Nanobody designs against a bacterial ArsR-type protein

The target was a bacterial HTH arsR-type domain-containing protein.

Target sequence: MEEGMKMDKLTNTFKVLSDDTRLRILMLLYMQDLCVCQMCGILQISQPSVSKNLAKLRDMNIVIDTRKEKFIEYSIMRDNQDNTFLISILTQLQDNLEKYPVLLDDNQRILDKDHFLNLCDNKSN

Starting nanobody, numbered sequentially along the chain: QVQLQESGGGLVQPGGSLRLSCAASGSISSFSRLGWYRQDPGKGRELVALIGPRGLELYAGSVKGRFTISRDNAKNTVYLEMSSLKPEDTAVYYCNASNIRIYRRREDFWGQGTQVTVSS

The structures and binding effects described here, however plausible, were computed rather than measured.

Judged against the starting design, R54S with I102V conferred greatly diminished predicted binding. In CDR2, Arg54 had hydrogen-bonded to the target's Asp95 backbone and Asn96 and formed a salt bridge with Glu98, while Ile102 in CDR3 had only grazed the target. The variant could not be placed reliably, so neither edit could be blamed.

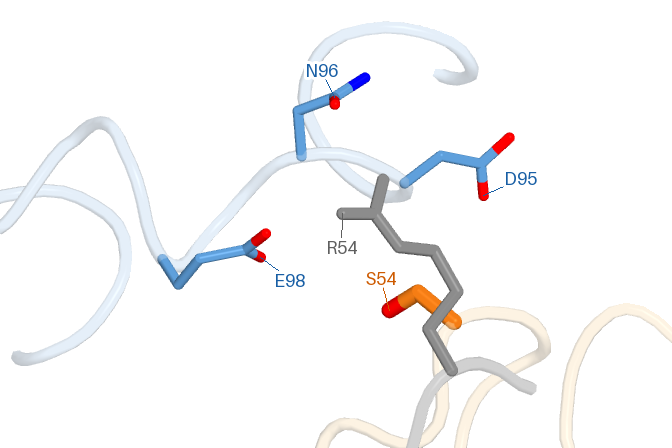
R54S beside target Asp95, Asn96 and Glu98, with the old side chain gray, the new one orange and target residues blue. The close-ups each come from a single predicted structure, whose polar contacts are dashed; some don't hold up in repeat predictions, and the text doesn't count them.

R33L, Y103E and R106Y together were expected to weaken binding sharply. Arg33 in CDR1 had rested against target Met31 and Gln94. In CDR3, Arg106 had hydrogen-bonded to that methionine's backbone, and Tyr103 had been peripheral. Losing the arginine contacts may have mattered, but no dependable structure emerged to show it.

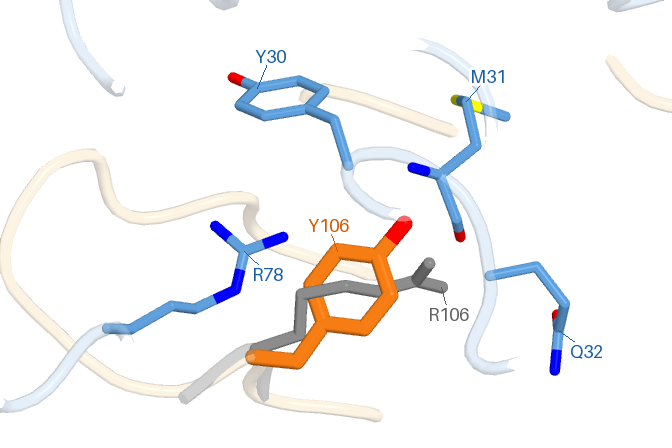
R106Y laid onto the earlier design's pose, near target Tyr30, Met31, Gln32 and Arg78.

The next variant combined R54K, I102L and R105S. Relative to the starting design, still the running best, predicted affinity was essentially unchanged. Lys54 kept only the hydrogen bond to target Asn96, and the two CDR3 positions lost their faint contacts. The salt bridge to target Glu98 therefore looked dispensable. These edits were not kept.

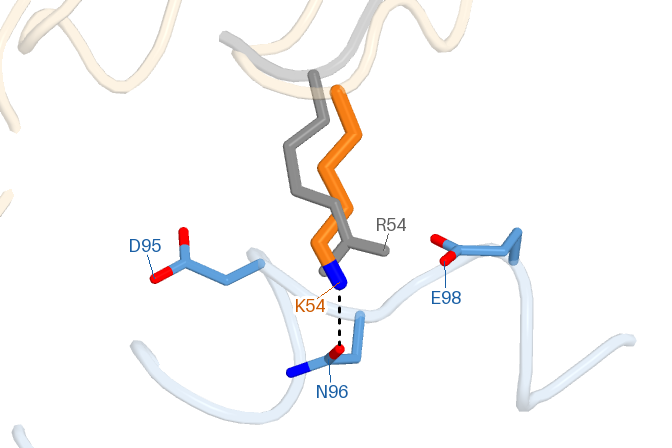
R54K beside target Asp95, Asn96 and Glu98.

What S30G, P53R and R101E did to predicted binding was strengthen it, and this variant became the running best. Where Pro53 in CDR2 had made no lasting contact, Arg53 formed a salt bridge with target Asp95, a plausible source of the gain. Binder position 30 stayed out of contact, and Glu101 only brushed target Tyr30, Arg78, Ile87 and Thr91.

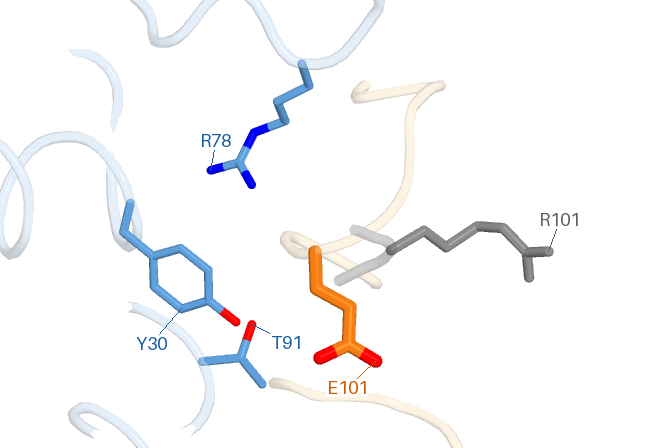
R101E beside target Tyr30, Arg78 and Thr91.

Judged against the new running best, L50F, L58I and I102F conferred much poorer modelled binding. In CDR2, Leu50 and Leu58 had both lain against target Leu111, with Leu58 also meeting target Asn107 and Gln108; binder Ile102 had been marginal. Extra bulk or altered branching may have spoiled that hydrophobic fit, though the variant's placement was uncertain.

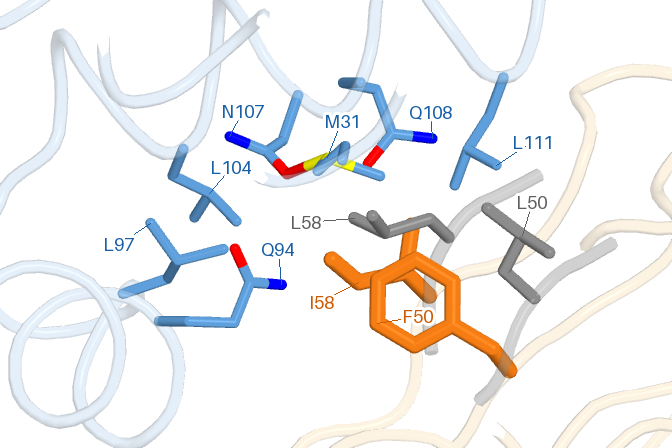
L58I and L50F near target Leu104, Asn107, Gln108 and Leu111.

L50Y with R105P was expected to weaken binding greatly. Tyr50 gave up target Leu111 to touch Met31 and hydrogen-bond to Gln94, while binder Pro105 remained at the fringe. New contacts from binder Ala60 to target Leu111 and from binder Arg106 to target Arg78 did not compensate. An aromatic ring again seemed ill suited to position 50.

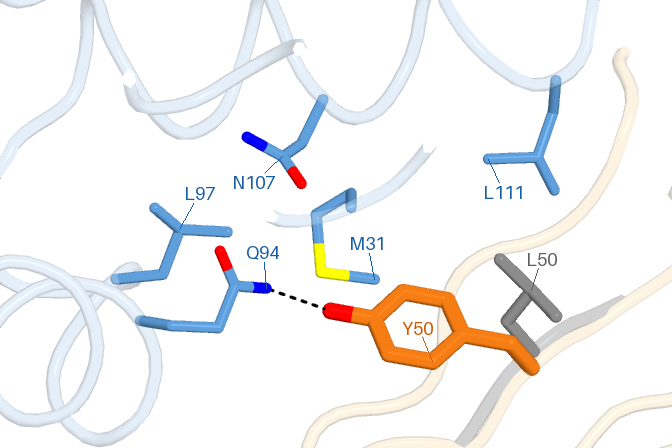
L50Y among target Met31, Gln94 and Leu111.

Next came R53E with I100T. Relative to the running best, predicted affinity was lowered substantially, and no reliable binding mode emerged. Glu53 replaced the salt-bridge partner of target Asp95 with a like charge. Thr100 offered less nonpolar surface in CDR3, where isoleucine had nestled against target Tyr30 and Met31. Either change could have caused the loss.

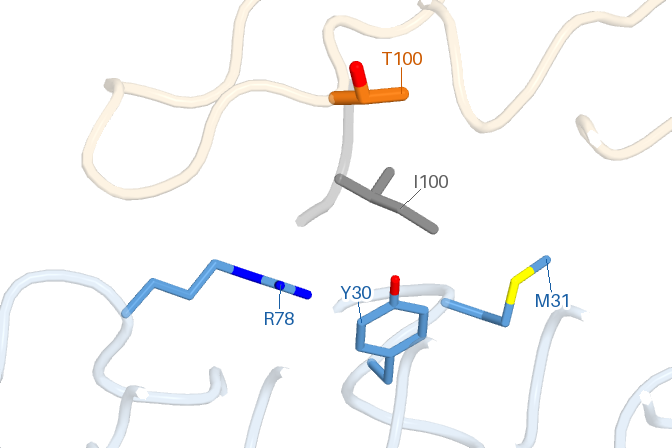
I100T laid onto the earlier design's pose, near target Tyr30, Met31 and Arg78.

What I100L and I102V did to computed binding was strengthen it, and both were carried forward. Like isoleucine, Leu100 sat against target Tyr30 and Met31 and hydrogen-bonded through its backbone to Arg78. Binder Val102 made no persistent contact. The contacts did not explain the gain.

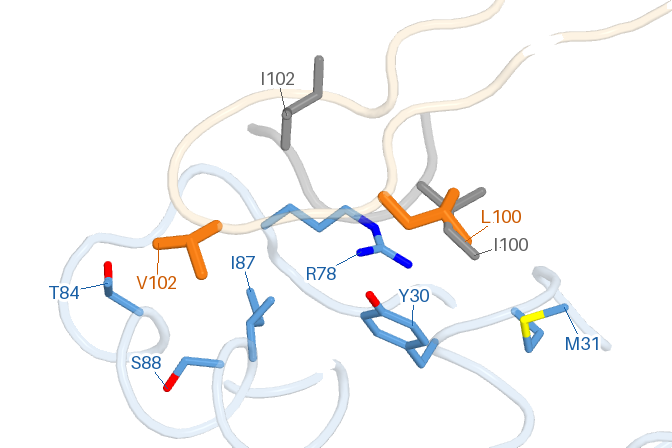
I100L and I102V near target Tyr30, Met31, Arg78 and Ser88.

Judged against this running best, R33Y, L100K and R105K conferred no appreciable change in predicted binding and were not adopted. Tyr33 traded a hydrogen bond to the target's Met31 backbone for one to Gln94, touching both residues. Lys100 preserved the leucine's contacts, probably through its long aliphatic stem, and also bonded to the Met31 backbone. Lys105 gained a backbone hydrogen bond to target Asp79. Elsewhere, binder Tyr37 and Leu47 reached target Gln32, and binder Arg106 paired with target Asp33, all without net benefit.

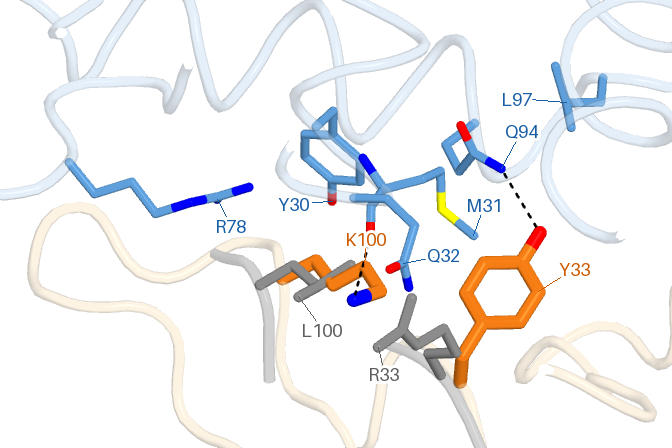
L100K and R33Y near target Tyr30, Met31, Arg78 and Gln94.

R54S with L56I was expected to weaken binding severely. Ser54 stayed against target Asp95 but lost the hydrogen bond to Asn96. Ile56, also in CDR2, shifted from target Leu97 and Leu104 to Glu98, and binder Leu50 came away from target Leu111. This loosening of hydrophobic contacts may have driven the decline.

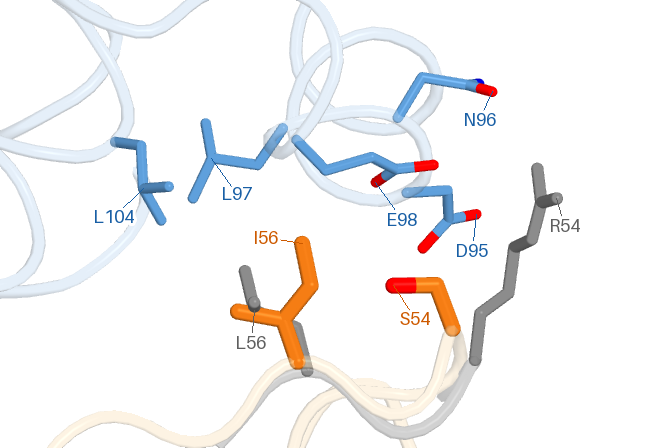
R54S and L56I near target Asp95, Asn96, Leu97, Glu98 and Leu104.

Another variant paired L50V with L58V. Relative to the running best, modelled affinity was far lower. The complex could not be modelled with confidence, but the shorter, beta-branched valines may have failed to reach target Leu111, which both leucines had contacted.

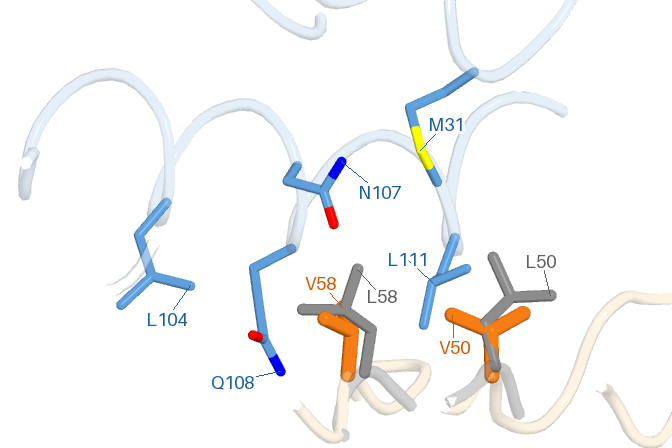
L58V and L50V near target Asn107, Gln108 and Leu111.

What L56I and R104L did to predicted binding was strengthen it, giving a new running best. Ile56 held target Leu97 but lost target Leu104. The binder's own Leu104, in CDR3, skimmed target Arg78 and Asp79, and binder Arg33 settled against target Met31. Removing a positive charge near Arg78 may have helped. Evidently L56I was not harmful in every setting.

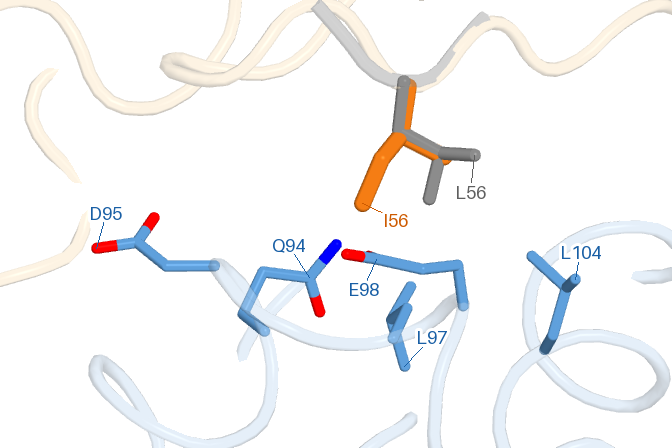
L56I beside target Leu97, Glu98 and Leu104.

Judged against that running best, Y103G, R105P and R106K conferred about the same computed binding and were left behind. Gly103 lost the tyrosine's contact with target Gln81 and its main-chain hydrogen bond to Asp79, while binder position 105 remained unengaged. Lys106 formed a salt bridge with target Asp33 but pressed against the like-charged Arg78. Gains and losses may have cancelled.

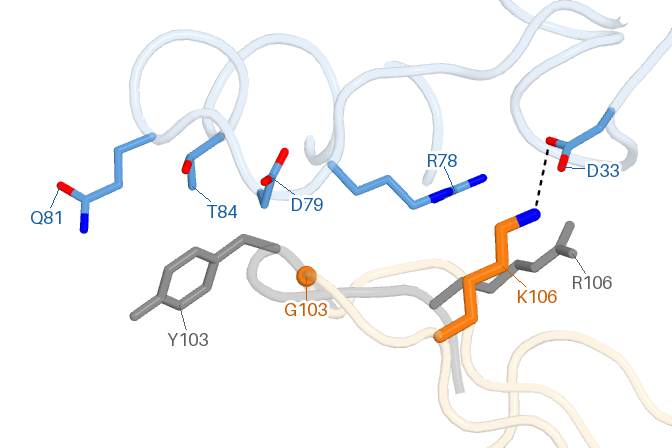
Y103G and R106K near target Asp33, Arg78, Asp79 and Gln81.

L50I, L100F and R106S were expected to weaken binding greatly. Ile50 still reached target Leu111, and Ser106 lost only slight contacts. Phe100 kept the backbone hydrogen bond to target Arg78 but leaned on that residue instead of Tyr30 and Met31. A ring too bulky for that patch was a likely cause, though not an isolated one.

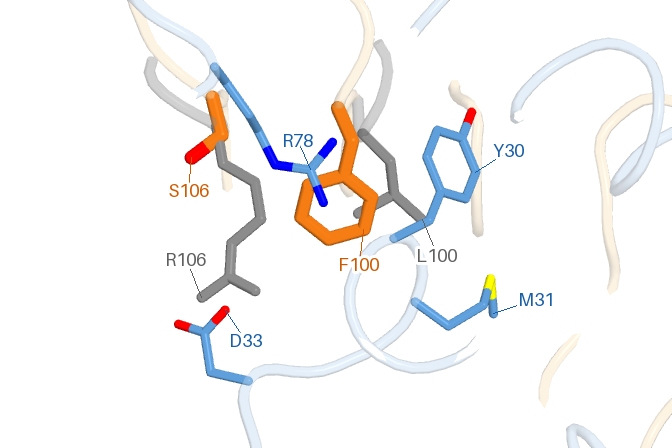
L100F and R106S near target Tyr30, Met31, Asp33 and Arg78.

Then came R33Y, G52L and R54S. Relative to the running best, predicted affinity was raised, and the edits were kept. Tyr33 preserved the arginine's contacts with target Met31 and added a hydrogen bond to Gln32, as did binder Tyr37. Leu52 in CDR2 lightly met target Met31, Gln94 and Leu97, where glycine had made no steady contact, and Ser54 remained against target Asp95. Binder Ile56 regained target Leu104, and binder Tyr103 closed against target Asp79. Since R54S had also appeared in two large predicted losses, its effect probably depended on its neighbors.

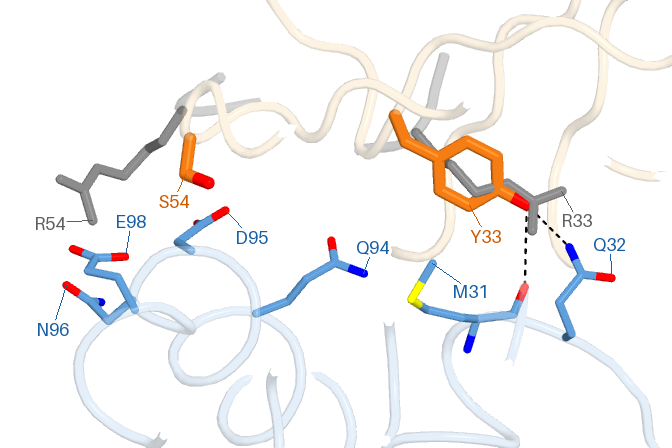
R33Y and R54S near target Met31, Gln32, Gln94 and Asp95.

That variant was the overall best, with far stronger predicted binding than the start. It carried S30G, R33Y, G52L, P53R, R54S, L56I, I100L, R101E, I102V and R104L.

Final sequence: QVQLQESGGGLVQPGGSLRLSCAASGSISGFSYLGWYRQDPGKGRELVALILRSGIELYAGSVKGRFTISRDNAKNTVYLEMSSLKPEDTAVYYCNASNLEVYLRREDFWGQGTQVTVSS

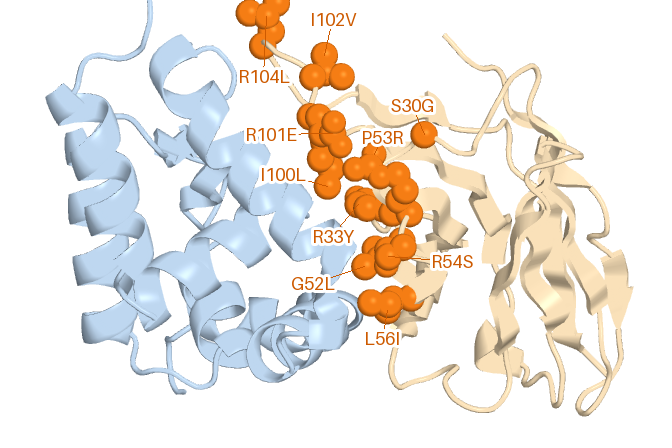
The whole final complex, with the target pale blue, the binder pale orange and side chains that differ from the start as orange spheres.

The predictions favored aliphatic cover for the target's leucines: binder Leu47, Leu50 and Leu58 around target Leu111, and isoleucine or leucine at 56 against target Leu97 and Leu104. At target Tyr30 and Met31 they favored a sizeable, non-aromatic side chain at binder position 100, with leucine in the best design and lysine tolerated. Polar contacts bordered these patches, from binder Arg53 to target Asp95, binder Tyr33 and Tyr37 to target Gln32, and the CDR3 backbone to target Arg78. Binder positions 54, 102, 103 and 105 accepted different side chains in some combinations.

The clearest thing to avoid was replacing binder Leu50, with or without Leu58, since every such variant was predicted to bind far worse. Large predicted losses also accompanied glutamate at 53, leucine at 33, threonine or phenylalanine at 100, and an uncharged residue at 106. Each came alongside other edits, so these cautions remain inferences.